The starting design is a nanobody modelled against an XRE family transcriptional regulator from Gracilinema caldarium.

Target sequence: MKYLQKKRNAKIPNMEQGIWLNYLLRTAGYSQKDIAEKAGVSRQMVQKVLYGLKTSRRIQTAIAEALGYKTWAEVLVIGRRVAA

Starting nanobody: QVQLVESGGGLVQAGDSLTLSCAASGRTGGILEMGWFRQHPGKEREFVASILWINGITYYADSVKGRFTISRDDVKNMVYLQMNSLKPEDTAVYYCAASRGVAVEFSASSFQYWGQGTQVTVSS

Predicted complex (target, then binder):
């Protein structure tokens, strides 16, 4: 983890997004495991989608619903507001 | 269980300044955005200004940019609206609003908690 943290901005295409979205999920009362269970996938896949390493409509829909948004596009809009 | 109470409204003349206050109480943990709306007679509530709790970034309706300033006091759970260069068109009931989410649109539907409103009247 220390090594990954030191290099996170260099290797993860949307590190800032993943950090803020993970924060918003926890504030709404959801863990990555909760999203994984609802979407029928591994927690690792949820994390990859949060950080922009993978695309999955099923996982993106589950995240959007957990945060109270209608679409993934809305999630990205609010992410830009939080990251600004 | 979030209560919002506005204060500071009143009758002023065009060109005057006025500061509105909003006191938040109850289960305020998890509030991510607070703001002000206003309602002109016979019209829907319209967005005035908001502030994000996490980073303090502010947003304003075009009609008030440069004249109004939203700010907050985290310790007192207060949100303020400083209104300068007031015009008769600013006459409305002003509502404090709060949300446990970050608004996608600056509409009343994005906010879950509301005060009862404070009247601002700007005479010519």
């Amino acid at each position: 983890m220390k090594y990954l943290q030191k290099k996170r901005n260099a290797k993860i295409p949307n590190m800032e997004q993943g950090i803020w979205l993970n924060y918003l999920l926890r504030t709404a009362g959801y863990s990555q495991k909760d999203i994984a269970e609802k979407a029928g996938v591994s927690r690792q896949m949820v994390q990859k989608v949060l950080y922009g390493l993978k695309t999955s409509r099923r996982i993106q829909t589950a995240i959007a619903e957990a945060l109270g948004y209608k679409t993934w596009a809305e999630v990205l809009v609010i992410g830009r507001r939080v990251a600004a | 269980q979030v209560q919002l109470v506005e204060s500071g409204g009143g009758l002023v003349q065009a060109g005057d300044s006025l500061t509105l206050s909003c006191a938040a109480s109850g289960r305020t943990g998890g509030i991510l955005e607070m703001g002000w709306f206003r309602q002109h007679p016979g019209k829907e509530r319209e967005f005035v200004a908001s502030i994000l709790w996490i980073n303090g970034i502010t947003y304003y309706a075009d009609s008030v940019k440069g004249r109004f300033t939203i700010s907050r006091d985290d310790v007192k759970n207060m949100v303020y609206l400083q209104m300068n260069s007031l015009k008769p068109e600013d006459t409305a009931v002003y509502y404090c609003a709060a949300s446990r989410g970050v608004a996608v649109e600056f509409s009343a539907s994005s906010f879950q908690y509301w005060g009862q409103g404070t009247q601002v009247t700007v005479s010519s």

Numbering is sequential along each chain, not by antibody convention. The nanobody's CDR1 rests on target T27, CDR2 on W20, Y23 and the C-terminal tail, and CDR3 on Y69, E74 and I78. All three loops meet target R81, which forms a salt bridge with binder E33.

Structures and outcomes alike are computed, and no experiment supports them. Each round alters the incumbent, the best design so far. Swapped residues are the binder's, and their contact partners are the target's.

## Round 1

Problem: I54 in CDR2 lies against W20 and Y23, and F106 in CDR3 against R81. What does I54→W/F106→D do?

Solution: The pair is predicted to be deleterious and is dropped. No reliable pose emerges. Tryptophan may crowd the aromatic patch, or aspartate may forfeit useful packing; the effects cannot be separated.

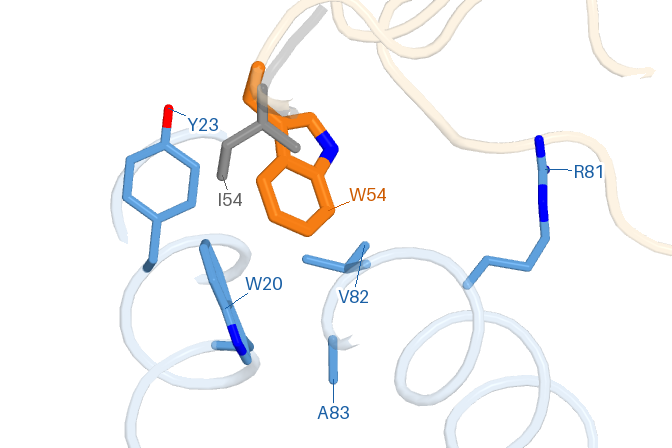
I54→W overlaid on the earlier pose near W20 and Y23, with the old side chain gray, the new one orange and target residues blue. Each close-up shows one of several predicted models, with close polar atoms joined by dashes; some don't hold up in repeat predictions, and the text doesn't count them.

## Round 2

Problem: L32 in CDR1 touches T27, and Y59 in CDR2 touches R81. How does L32→Q/Y59→F fare?

Solution: The variant is more likely to bind, by the model, and becomes the incumbent. Q32 hydrogen-bonds to T27 and reaches L24, while F59 stays on R81 and binder V102 leaves target V82. The broader contact at 32 may help, but neither swap is tested alone.

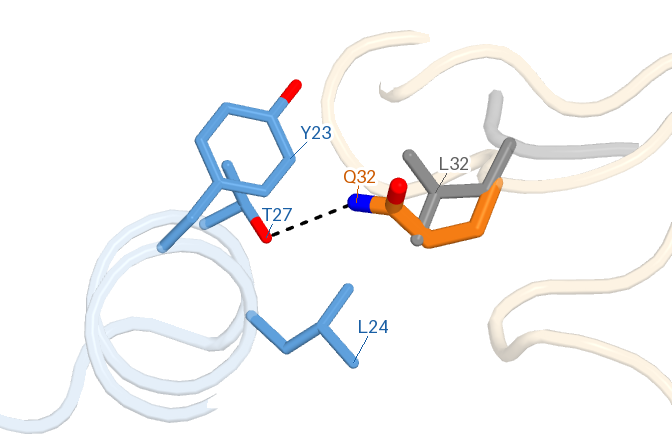
L32→Q beside Y23, L24 and T27.

## Round 3

Problem: E105 in CDR3 has no stable target partner. What follows from E105→R?

Solution: The swap is predicted to be strongly deleterious and is discarded. The model cannot place the binder confidently. Direct contacts do not explain this, though reversing the charge near target R81 could introduce repulsion.

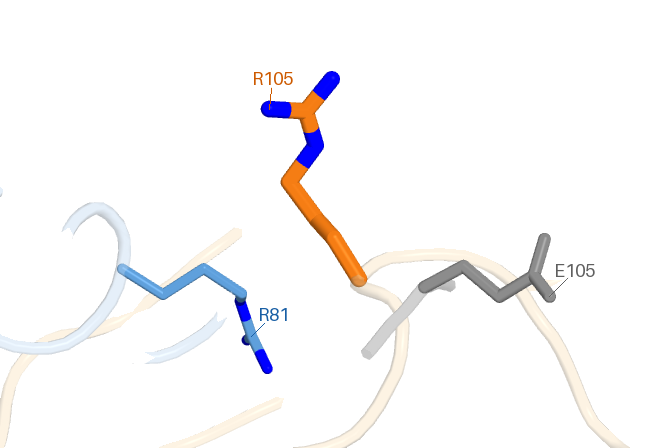
E105→R overlaid on the earlier pose, with R81.

## Round 4

Problem: A103 in CDR3 hydrogen-bonds to R81 through its backbone. What is the effect of A103→L?

Solution: By the model, this variant is less likely to bind, so alanine stays. The backbone bond survives and neighbors gain target W20, V77 and V82, but binder Q32 loses L24 and T27, and V102 loses R81. The added bulk probably shifts the binder's seating.

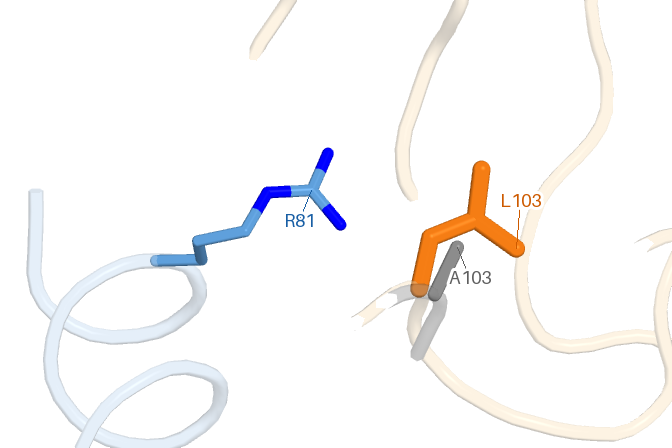
A103→L beside R81.

## Round 5

Problem: F106 lies against R81. How does F106→L compare?

Solution: Leucine is predicted to be beneficial and is kept. It still meets R81, while binder F59, V102 and V104 gain target A84, V82 and V77, respectively. A smaller hydrophobic group may let the surrounding loops settle closer.

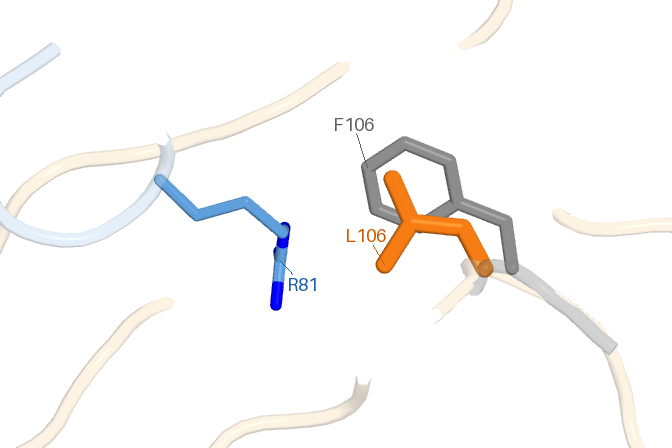
F106→L beside R81.

## Round 6

Problem: V104 in CDR3 sits among Y69, E74, V77 and I78. What happens with V104→G?

Solution: The design is far less likely to bind, by the model, and valine remains. No dependable pose is found. Glycine presumably empties a largely hydrophobic niche and loosens the loop.

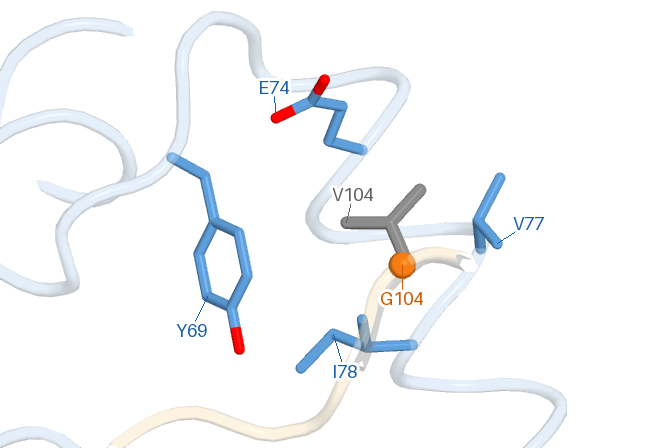
V104→G overlaid on the earlier pose, with Y69, E74, V77 and I78.

## Round 7

Problem: G101 in CDR3 only grazes Y69. What does G101→K bring?

Solution: Predicted to be beneficial, the swap joins the incumbent. K101 lies along G68 and Y69 and hydrogen-bonds to the G68 backbone, although binder V102 loses R81. Lysine's long chain seems to supply packing while its amine reaches the target loop.

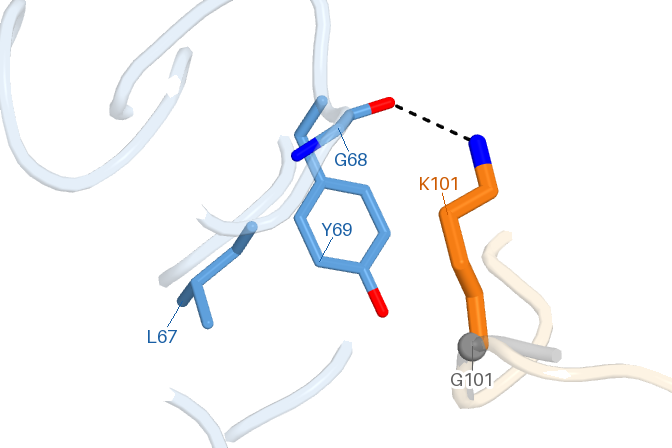
G101→K beside L67, G68 and Y69.

## Round 8

Problem: L52 in CDR2 contacts R81 and V82, and I54 contacts W20 and Y23. V102 in CDR3 touches I78 and V82 and bonds to Y69 through its backbone. How does L52→F/I54→M/V102→A fare?

Solution: Together they are predicted to be strongly deleterious, and none is kept. F52 and M54 retain their partners, but A102 loses V82, binder Q32 loses L24, and F59 loses A84. Thinner packing may be responsible, with no single swap isolated.

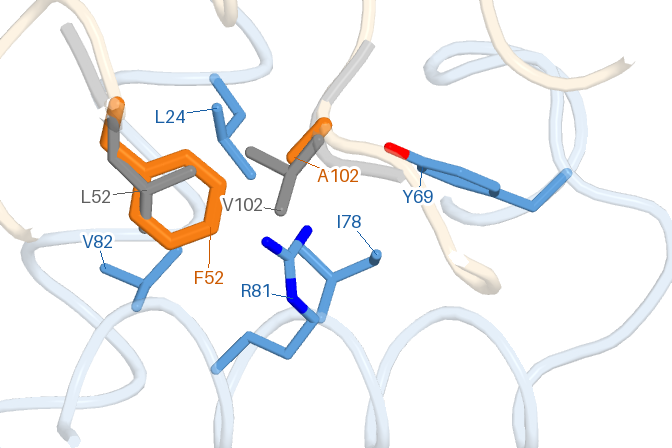
V102→A and L52→F among L24, Y69, I78, R81 and V82.

## Round 9

Problem: N55 in CDR2 hydrogen-bonds to the V82 backbone. What does N55→D do?

Solution: Aspartate leaves the design less likely to bind, by the model, and is dropped. It only brushes V82. Asparagine's amide can donate a hydrogen bond to a backbone carbonyl, which a carboxylate cannot, and this probably matters here.

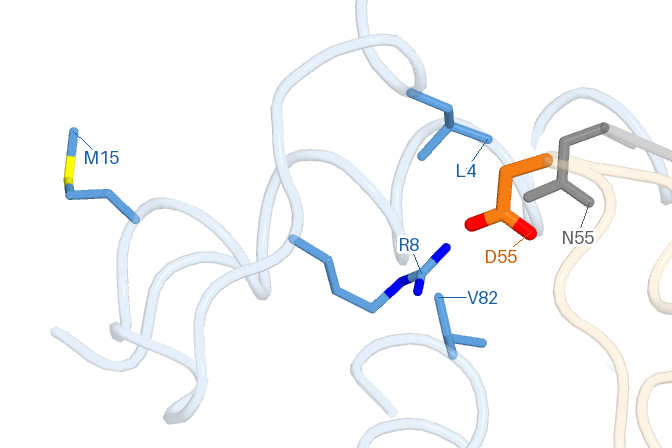
N55→D with L4, R8, M15 and V82.

## Round 10

Problem: K101 rests on G68 and Y69 and bonds to the G68 backbone. What follows from K101→S?

Solution: The swap is predicted to be deleterious, so lysine stays. Serine keeps Y69 and bonds to the L67 backbone, but loses G68. Since glycine also trails lysine, reach appears to count.

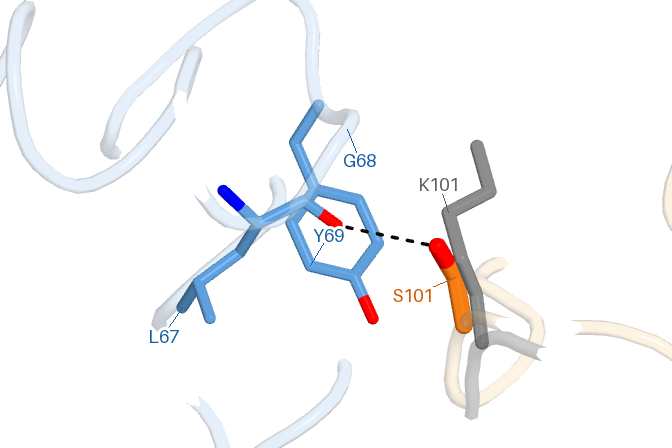
K101→S beside L67, G68 and Y69.

## Round 11

Problem: Q32 touches L24 and bonds to T27, G56 in CDR2 has no steady partner, and V102 meets Y69, I78 and V82. What does Q32→L/G56→S/V102→I do?

Solution: The model rates this variant more likely to bind, and all three swaps carry forward. L32 spans Y23, L24 and T27. S56 bonds to the N9 backbone and touches K11. I102 trades V82 for L24, keeping I78 and Y69. Fuller hydrophobic packing and a new polar anchor may both contribute.

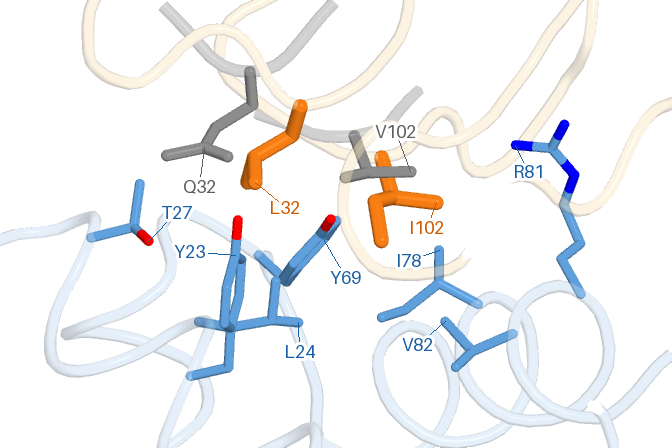
V102→I and Q32→L among Y23, L24, T27, Y69 and I78.

## Round 12

Problem: I57 in CDR2 touches A84. How does I57→V compare?

Solution: The change is predicted to be neutral, and the incumbent stands. Valine still reaches A84, suggesting that isoleucine's extra carbon adds little.

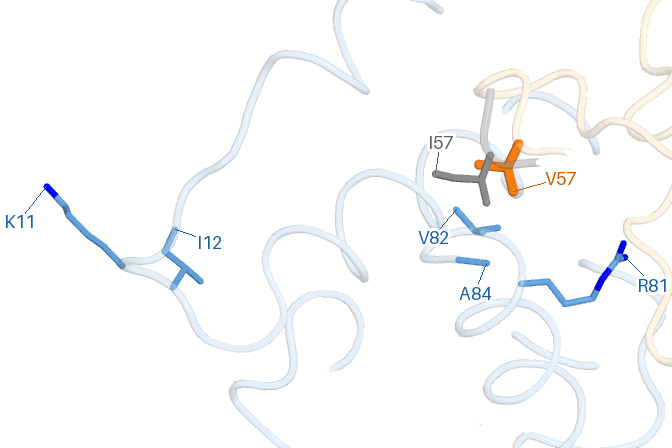
I57→V with V82 and A84.

## Round 13

Problem: N55 now also rests on I12 and pairs with it backbone to backbone, besides bonding to V82. What happens with N55→L?

Solution: Binding is much less likely, by the model, so asparagine stays. Leucine loses these partners and meets L4 and Q5 instead; binder I57 gains V82, and F59 loses A84. As with aspartate, the missing amide is a plausible cause.

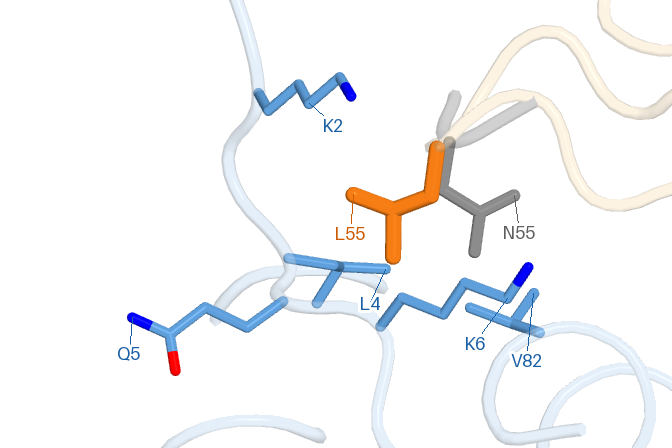
N55→L with L4, Q5 and V82, the old binder overlaid on the new pose.

## Round 14

Problem: S56 engages N9 and K11, I57 touches A84, and A103 bonds to R81. How does S56→D/I57→F/A103→Y fare?

Solution: This combination is predicted to be strongly deleterious and is set aside. D56 has no stable partner, F57 spreads over V82, A83 and A84, and Y103 keeps its backbone bond. Binder I54 gains V82, but F59, I102 and V104 lose A84, L24 and Y69, respectively. The lost anchor and the added bulk are both possible causes.

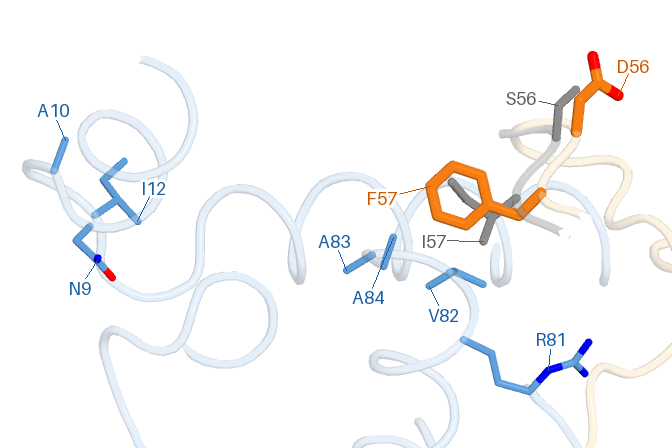
I57→F and S56→D with N9, V82, A83 and A84.

## Round 15

Problem: T58 in CDR2 lightly touches K11. What does T58→D bring?

Solution: By the model, binding is about as likely as before, and threonine remains. D58 forms a salt bridge with K11, whose benefit may be offset by the cost of shedding water.

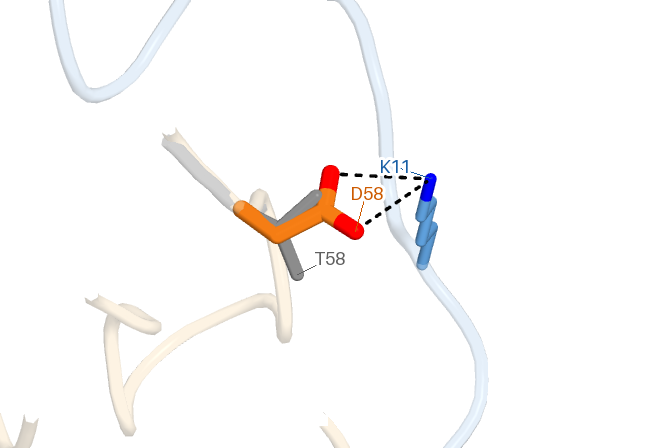
T58→D beside K11.

## Round 16

Problem: L32 covers Y23, L24 and T27, S50 in CDR2 skims R81, and I102 meets L24, Y69 and I78. What does L32→I/S50→K/I102→L do?

Solution: The trio is predicted to be strongly deleterious and is discarded. With no trustworthy pose, the cause is uncertain. Lysine might repel R81, or altered branching might spoil the packing.

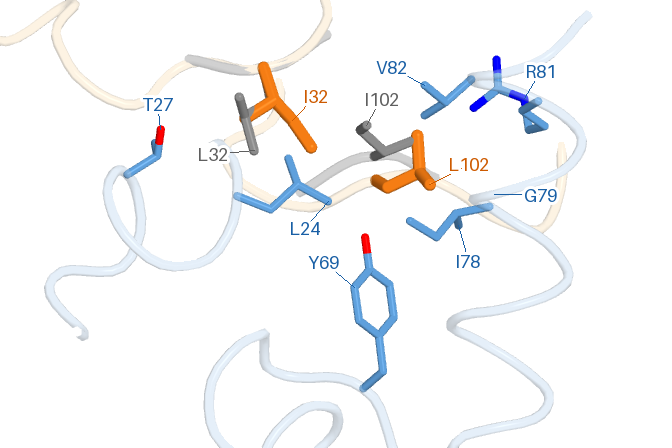
I102→L and L32→I overlaid on the earlier pose, with L24, T27, Y69 and I78.

## Round 17

Problem: G30 in CDR1 grazes T27, I54 contacts M15, W20 and Y23, and T58 skims K11. How does G30→N/I54→W/T58→F fare?

Solution: The variant is far less likely to bind, by the model, and the incumbent stands. N30 still only grazes T27, W54 exchanges M15 for V82, and F58 finds no steady partner. Binder L32 loses L24, and F59 loses A84. Both tryptophan variants fare worse, hinting at crowding, but neither isolates that swap.

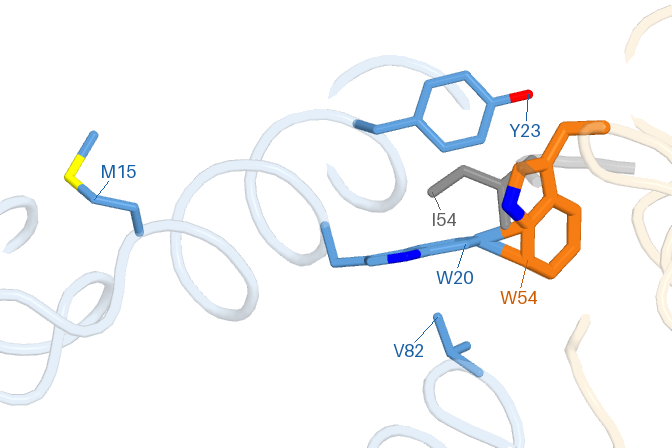
I54→W among M15, W20, Y23 and V82.

## What the predictions favor

The best design comes from round 11 and is far more likely to bind than the start, by the model. It carries G56→S/Y59→F/G101→K/V102→I/F106→L, with leucine restored at 32.

Final nanobody: QVQLVESGGGLVQAGDSLTLSCAASGRTGGILEMGWFRQHPGKEREFVASILWINSITFYADSVKGRFTISRDDVKNMVYLQMNSLKPEDTAVYYCAASRKIAVELSASSFQYWGQGTQVTVSS

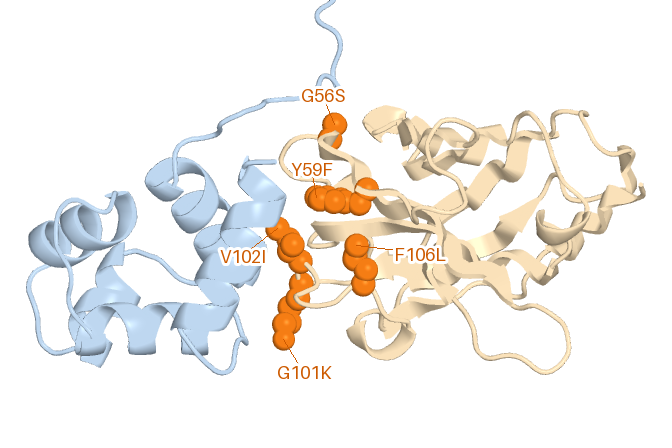
The final complex, target pale blue and binder pale orange, with side chains that differ from the start as orange spheres.

The predictions favor medium-sized aliphatic side chains against the target's helices: binder L32 and I102 around target L24, I54 on W20 and Y23, and V104 by Y69 and V77. Target R81 is held by binder E33's salt bridge, the A103 backbone, and packing from L52, F59 and L106.

The edges suit specific polar groups: lysine at 101 for the target's G68 backbone, asparagine at 55 for I12 and V82, and possibly serine at 56 for N9. Binder framework residues R72, D74 and V75 add contacts with target R8 and N9. Position 57 accepts isoleucine or valine, and 58 threonine or aspartate.

The model disfavors glycine at 104, arginine at 105, bulk at 103, serine or glycine at 101, and aspartate or leucine at 55. Tryptophan at 54 and lysine at 50 are also suspect, though tested only alongside other swaps.